Scientist: The target is profilin from Trichomonas vaginalis: MSAPTIETVKQSNPDWQNFVLFTEDGTNLLSTTEVKPEEITTWLGLFKDFDETIKAGLTYDGVHYHVHRFYDGLLYGRADPNIKKTNGFCLIKSQRSAEKKPIVLLFTFDLPATTARLVPAANKYLESVKEQFQ

The starting design is a 91-residue minibinder: METTIKLNQEGIEITAIAELIKKEGSKETYKATIKANGKEFKAQVDLDKEEQSMSVYLLSEDGKKYDRKSLGSSKYEELFHAYDVAEELMQ

The two are predicted to dock like this:
């Protein structure tokens, strides 16, 4: 089975606005937007400390998001309410087989899609495809 | 009008009773009583269903609104439960 493409990821996840798949060592695997290496480094740092992450939030594609939930390998939240379609984000890190670095998924979504529906679905999707990437 | 909401977010049961207190076109304001993790608290939810935007506040007992900028971090969990409720009201 070949690795997913942007198109197949979108077909499986039609409610995602944009997404980035990357490794814990900073390699961009697949993305719907341009992503700078320093952005990946910053996002990887968000898993370390609750207080620092809540204060910092997440910036992606020119949008700043407040972090609402901080779990081991899972963050999510929503953008500033001044933005039309108060967008949501989710950042998931998942371990892979021993020869592969952990994989990380960042995705965004618009209302009316809900965090309660999309986050569990995204985790299940990531688990199903994570070994197909290098 | 009252809306009952029941949802599960990452293993946390969240229930709410939300009352629509104002509607001007696509703009709706709700006051909600929310129960999660053995706590009960009140929130205000301001929605715009055409713009698909929301503003969410915790309410003190005297009705003052508090958001992320005005709350101590010990209240962030409650505020974020209220955001989960707000997403359901946007439906």
């Amino acid at each position: 089975m070949s690795a997913p493409t942007i198109e197949t990821v979108k077909q499986s996840n039609p409610d995602w606005q944009n997404f980035v798949l990357f490794t814990e060592d900073g390699t961009n695997l697949l993305s719907t937007t341009e992503v700078k290496p320093e952005e990946i480094t910053t996002w990887l740092g968000l898993f370390k400390d609750f207080d620092e992450t809540i204060k910092a939030g997440l910036t992606y594609d020119g949008v700043h998001y407040h972090v609402h939930r901080f779990y081991d390998g899972l963050l999510y939240g929503r953008a500033d309410p001044n933005i039309k379609k108060t967008n949501g984000f989710c950042l998931i890190k998942s371990q892979r087989s021993a020869e592969k670095k952990p994989i990380v998924l960042l995705f965004t979504f618009d209302l009316p899609a809900t965090t309660a529906r999309l986050v569990p679905a995204a985790n299940k999707y990531l688990e199903s495809v994570k070994e197909q990437f290098q | 009008m009252e809306t009952t909401i029941k949802l599960n977010q990452e293993g946390i049961e969240i229930t709410a009773i939300a009352e629509l207190i104002k509607k001007e076109g696509s703009k709706e304001t709700y006051k909600a009583t929310i129960k999660a993790n053995g706590k009960e608290f009140k929130a205000q939810v301001d929605l715009d269903k055409e713009e698909q935007s929301m503003s969410v506040y915790l309410l003190s007992e005297d009705g003052k609104k508090y958001d992320r900028k005005s709350l101590g971090s010990s209240k962030y969990e409650e505020l974020f439960h209220a955001y989960d409720v707000a997403e359901e009201l946007m439906q």

How does it sit?

Colleague: Its helix lies across the target's H68, R69 and R78. Its first strand reaches the target's Y76, T115 and A116, and its fifth makes backbone hydrogen bonds with the loop around K85. Every structure and binding effect we discuss is computed, not measured.

Scientist: The binder's Q9, on the first strand, rests against the target's Y76, T115 and A116, hydrogen-bonding to Y76 and the A116 backbone. Is predicted binding weaker or stronger with Q9M?

Colleague: Stronger, so this becomes the current lead. Methionine keeps all three neighbours without the hydrogen bonds. That aromatic ring and those methyl groups probably suit a flexible, nonpolar partner.

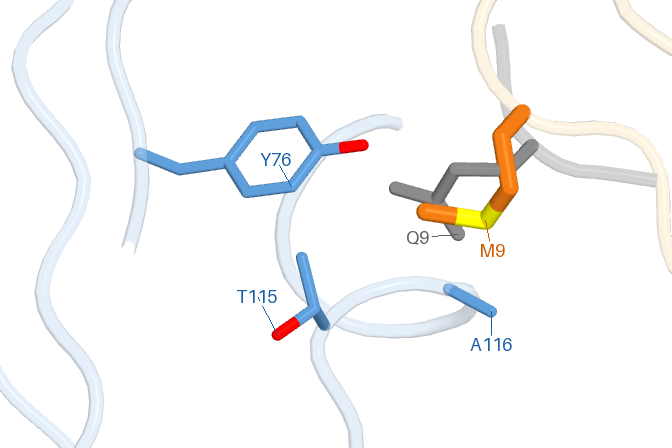
Q9M beside the target's Y76, T115 and A116, with the old side chain gray, the new one orange and target residues blue. Here and below, any dashes link polar atoms that lie close in one sampled model; the description keeps to bonds found in a majority of the models.

Scientist: M9K+M54V changes that methionine and one on the fifth strand, which touches the target's T86 and L111. Does it lose or gain affinity against the current lead?

Colleague: It loses a great deal of predicted affinity. V54 keeps its contacts and K9 adds a hydrogen bond to the target's T115, but the binder's E88 loses a salt bridge with R117. Burying lysine's charge may be costly, though valine could share the blame.

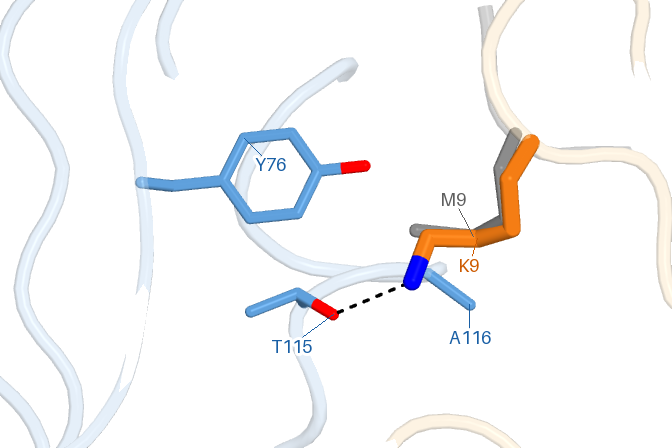
M9K with the target's Y76, T115 and A116.

Scientist: On the binder's helix, F80 leans on the target's H68 and D84 forms a salt bridge with R69. True or false: F80W+D84E would outperform the current lead.

Colleague: False, it is predicted to underperform badly. W80 also reaches R69, while E84 trades the salt bridge for a hydrogen bond to the target's Y76. The binder's R68 also loses its hydrogen bond to the target's I54 backbone. Either longer side chain might unsettle the helix.

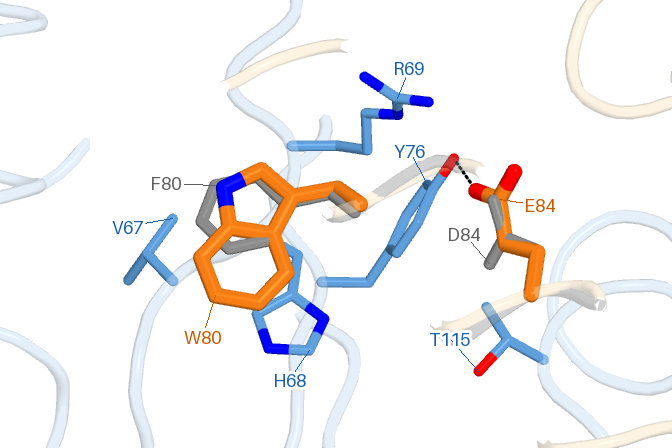
F80W+D84E with the target's V67, H68, R69, Y76 and T115.

Scientist: The binder's S73, on the helix, has no lasting contact with the target. Does binding go down after S73K?

Colleague: Yes, predicted binding falls sharply. Lysine reaches the target's F50, but the binder's R68 lets go of the I54 backbone and its E87 fits less closely against T115. The new contact may displace better ones.

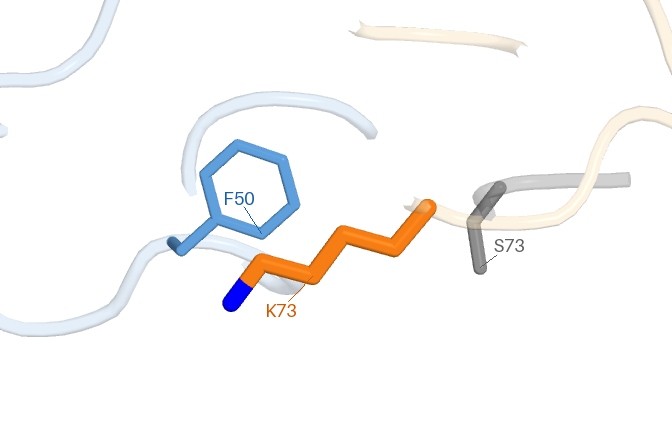
S73K near the target's F50, with the old binder laid onto the new pose.

Scientist: The binder's R68, in a loop, makes that backbone bond to the target's I54 and lies against H66. Is R68K an improvement or a regression?

Colleague: A large predicted regression. Lysine holds neither contact, so positive charge isn't enough. Arginine's reach and flat, hydrogen-bonding tip probably matter.

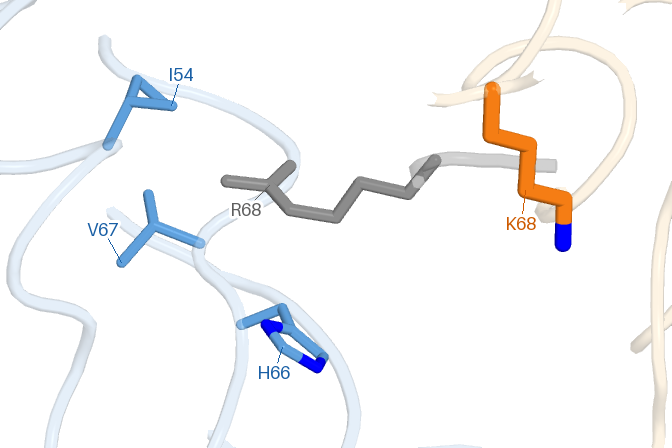
R68K with the target's I54, H66 and V67.

Scientist: Back to the binder's F80, against the target's H68. Weaker or stronger with F80Y?

Colleague: Neither, by prediction, so the current lead stays. Tyrosine keeps the H68 contact, and its hydroxyl apparently adds little.

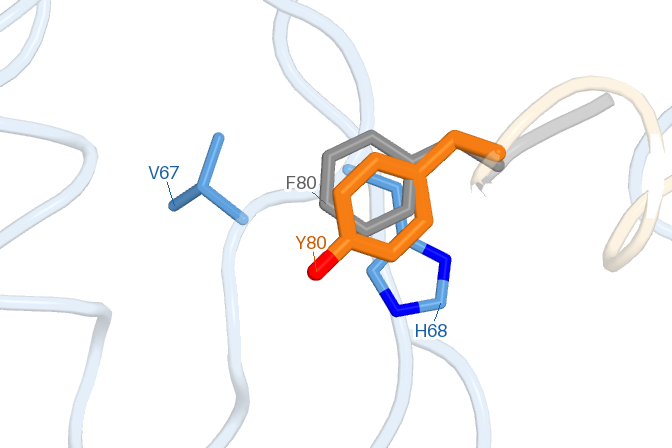
F80Y with the target's V67 and H68.

Scientist: The binder's H81, on the helix, rests against the target's R69 and hydrogen-bonds to it. Does H81N lose or gain affinity?

Colleague: It is predicted to lose. Asparagine keeps the bond but not the snug fit, and the binder's R68 and Y76 both release the target's I54. The histidine ring may steady this side of the interface.

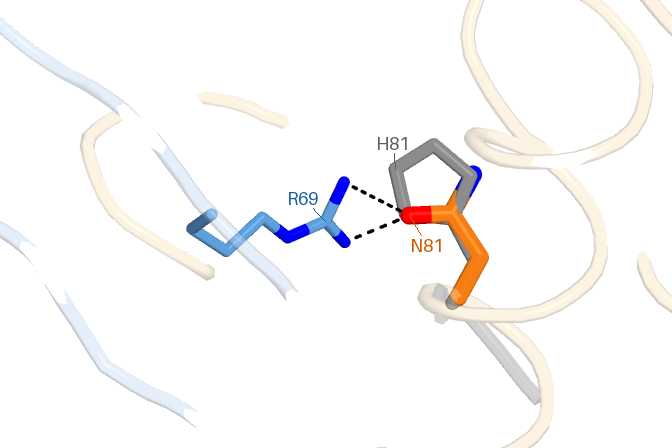
H81N with the target's R69.

Scientist: True or false: F80L, replacing the binder's ring against the target's H68, would outperform the current lead.

Colleague: False, it is predicted to fall well short. Leucine touches H68 and R69, and the binder's E77 gains a salt bridge with R69. However, the binder's R68 loses both partners and its E10 leaves the target's L74. Leucine's shape may seat the helix differently.

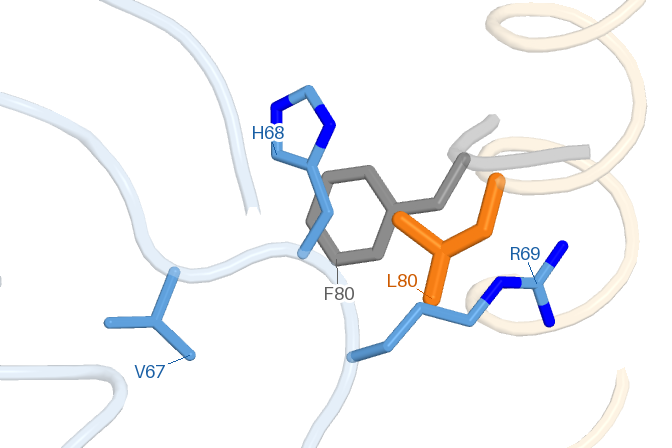
F80L with the target's V67, H68 and R69.

Scientist: The binder's E87, on the helix, forms a salt bridge with the target's R78, touches T114, and hydrogen-bonds to T115's side chain and backbone. Does binding go down after E87L?

Colleague: Yes, steeply in the prediction, and the binder can no longer be placed reliably. Leucine can make none of those polar bonds, which suggests the carboxylate is an anchor.

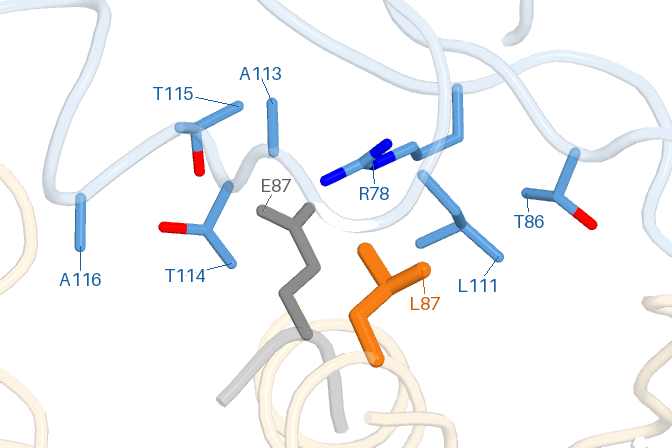
E87L with the target's R78, T114, T115 and nearby residues.

Scientist: The binder's E10, in a loop, touches the target's Y71 and L74, while M90, late in the helix, touches L111 and P112. Is E10Q+M90Y an improvement or a regression?

Colleague: A predicted improvement, and it becomes the current lead. Both positions keep their partners, though the binder's Q52 loses some contact with L111. Glutamine removes a charge beside nonpolar residues, and tyrosine offers leucine and proline a broad ring. Either could account for the gain.

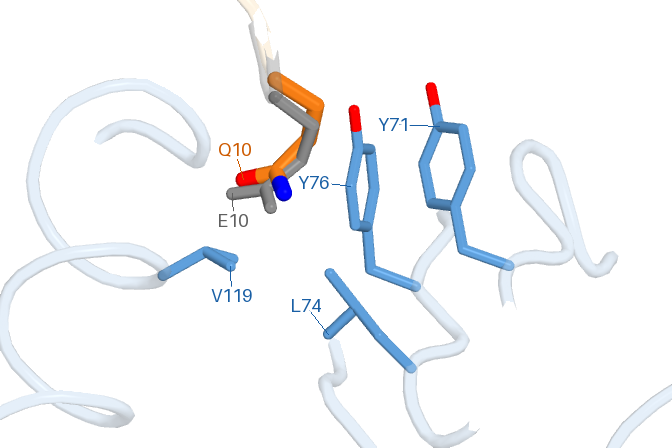
E10Q with the target's Y71, L74, Y76 and V119.

Scientist: The binder's M54 now lies against the target's R78 and T86, with a backbone bond to T86. Its Y83, on the helix, touches H68. Weaker or stronger with M54A+Y83Q?

Colleague: Predicted to be much weaker. Alanine only grazes T86 and L111, glutamine touches H68 and R78, and the binder's R68 loses both contacts. Smaller side chains may leave gaps, but the mutations can't be judged separately.

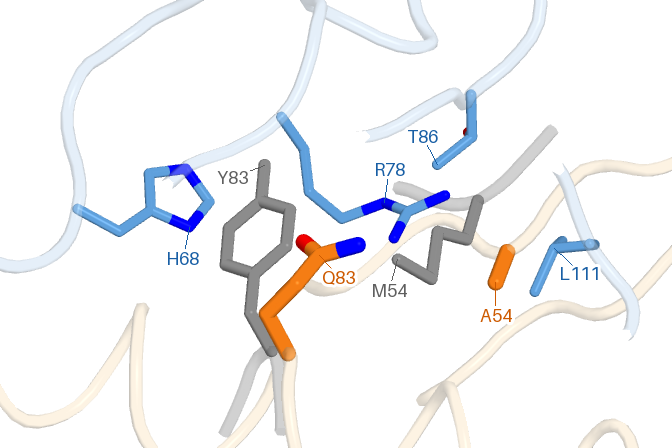
M54A+Y83Q with the target's H68, R78, T86 and L111.

Scientist: The binder's Y90 covers the target's L111 and P112. Does Y90K lose or gain affinity?

Colleague: It loses heavily in the prediction, with no dependable binding arrangement. Methionine and tyrosine both fit here, so the patch probably wants an uncharged, largely nonpolar cover.

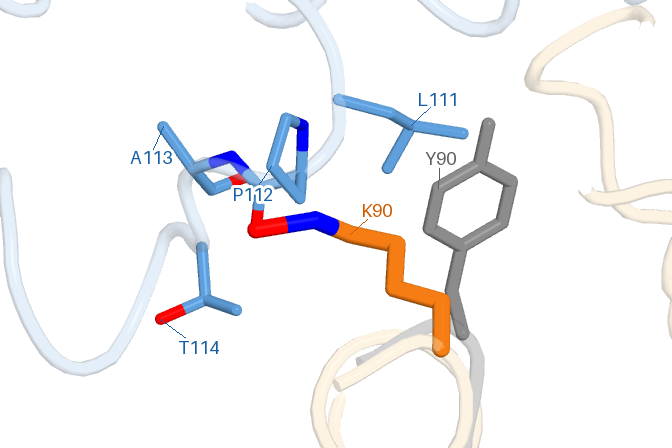
Y90K with the target's L111, P112, A113 and T114.

Scientist: M54L+E87R changes two binder residues against the target's R78, including its salt-bridge partner. True or false: it would outperform the current lead.

Colleague: False, it is predicted to do much worse, and its placement becomes uncertain. Arginine would put a positive charge beside R78, a likely cause, although leucine's part is unknown.

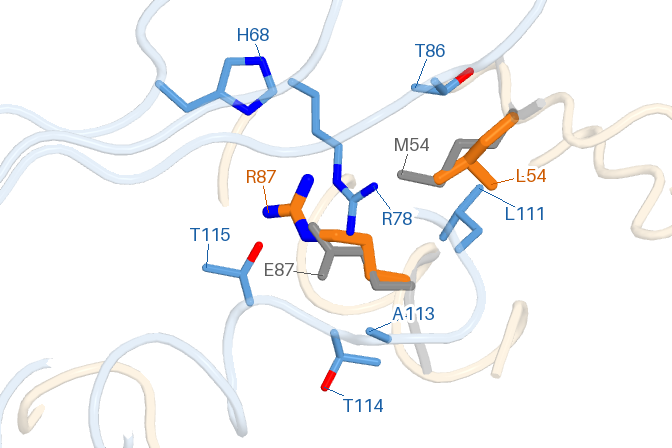
M54L+E87R near the target's R78, T86, L111 and T115, with the variant laid onto the earlier design's pose.

Scientist: The binder's F80 still leans on the target's H68. Does binding go down after F80T?

Colleague: No, predicted binding stays level, and the current lead is kept. Threonine touches H68 and R69 and hydrogen-bonds to the H68 backbone. The binder's Y76 gains contacts with the target's F50, V67 and H68, while its M54 leaves R78. These gains may offset losing the ring, which leucine failed to do.

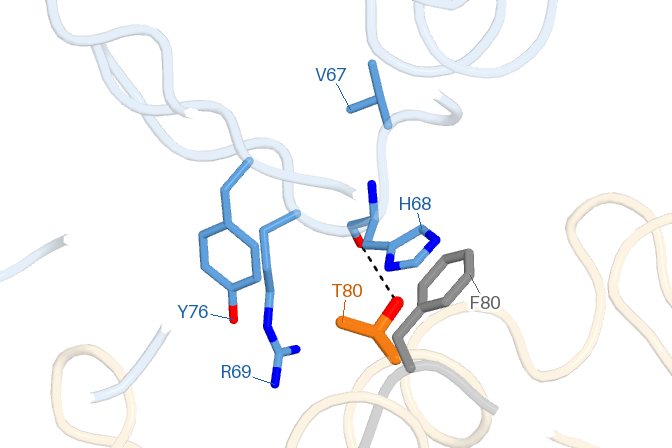
F80T with the target's V67, H68, R69 and Y76.

Scientist: The binder's Q10 touches the target's Y71 and L74, and its Y83 touches H68. Is Q10I+Y83L an improvement or a regression?

Colleague: A large predicted regression. L83 keeps H68, but I10 leaves Y71 for L74, V119 and N123. The binder settles differently, gaining contacts around its first strand while its Q52 loses hold of the target's K85, T86 and L111. Added nonpolar contact may draw it out of position, though neither mutation is isolated.

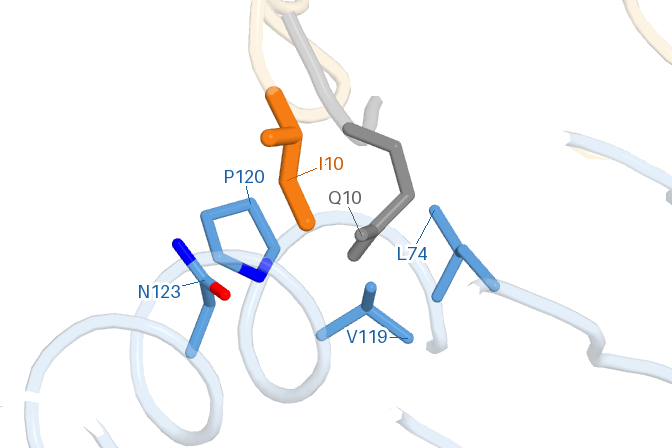
Q10I with the target's L74, V119, P120 and N123, with the old binder laid onto the new pose.

Scientist: The binder's R68 still holds the target's I54 backbone and H66. Weaker or stronger with R68E?

Colleague: Predicted to be weaker. Glutamate, like lysine, keeps neither contact. Both charges fall short, which again points to arginine's shape and hydrogen bonding.

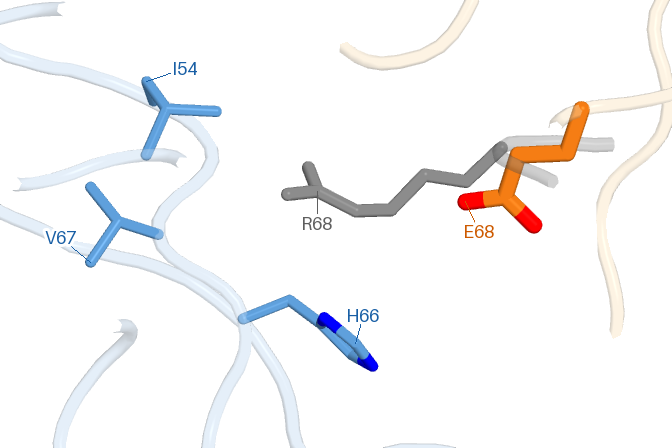
R68E with the target's I54, H66 and V67.

Scientist: The binder's S53, on the fifth strand, only brushes the target's K84, T86 and L111. Does S53T lose or gain affinity?

Colleague: Neither is predicted, so it isn't kept. Threonine also skims P81 and K85, while the binder's Q52 loses its bond to the L111 backbone. The extra methyl seems to find little to grip.

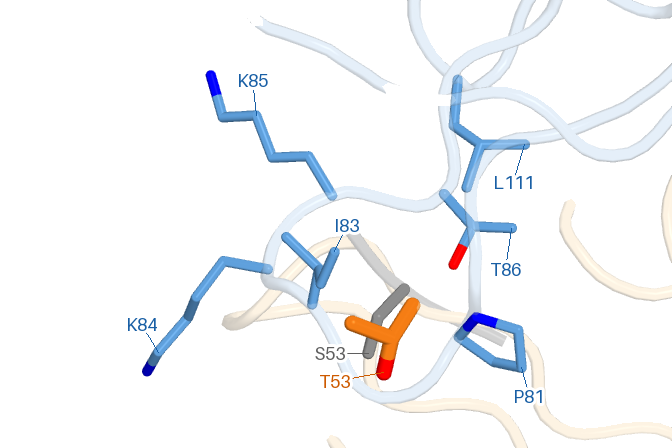
S53T with the target's P81, I83, K84, K85, T86 and L111.

Scientist: Which design comes out best overall?

Colleague: Q9M+E10Q+M90Y, with a confidently modelled interface and much stronger predicted binding than the start: METTIKLNMQGIEITAIAELIKKEGSKETYKATIKANGKEFKAQVDLDKEEQSMSVYLLSEDGKKYDRKSLGSSKYEELFHAYDVAEELYQ

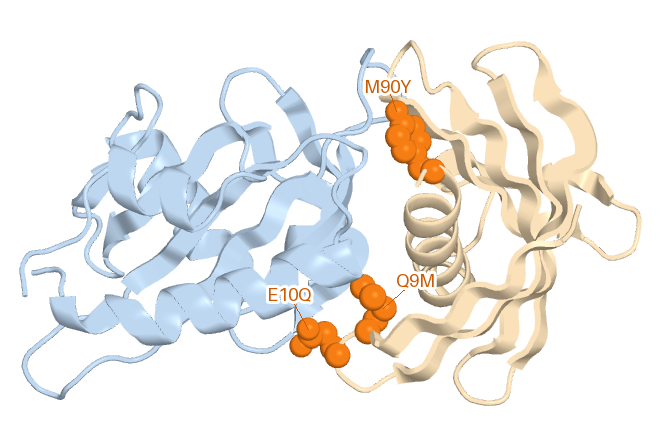
The final complex, with the target pale blue, the binder pale orange and side chains that differ from the start as orange spheres.

Scientist: What does this target want from a binder?

Colleague: The predictions favor polar anchors flanked by nonpolar contacts. The anchors are the binder's E87, against the target's R78 and T115, and its R68, against I54 and H66. The binder's H81 and probably D84 suit the target's R69.

Around them, the predictions favor methionine at binder position 9 and, as a pair, glutamine at 10 and tyrosine at 90. Position 80 accepts phenylalanine, tyrosine or threonine. The binder's M54 and Y83 are best kept, along with the fifth strand's backbone bonds, though both residues change only in double variants.

They argue against lysine at 73, 90 and probably 9, leucine at 80, and replacing either anchor. New contacts also deserve caution when they come at the cost of R68's bond to the target's backbone.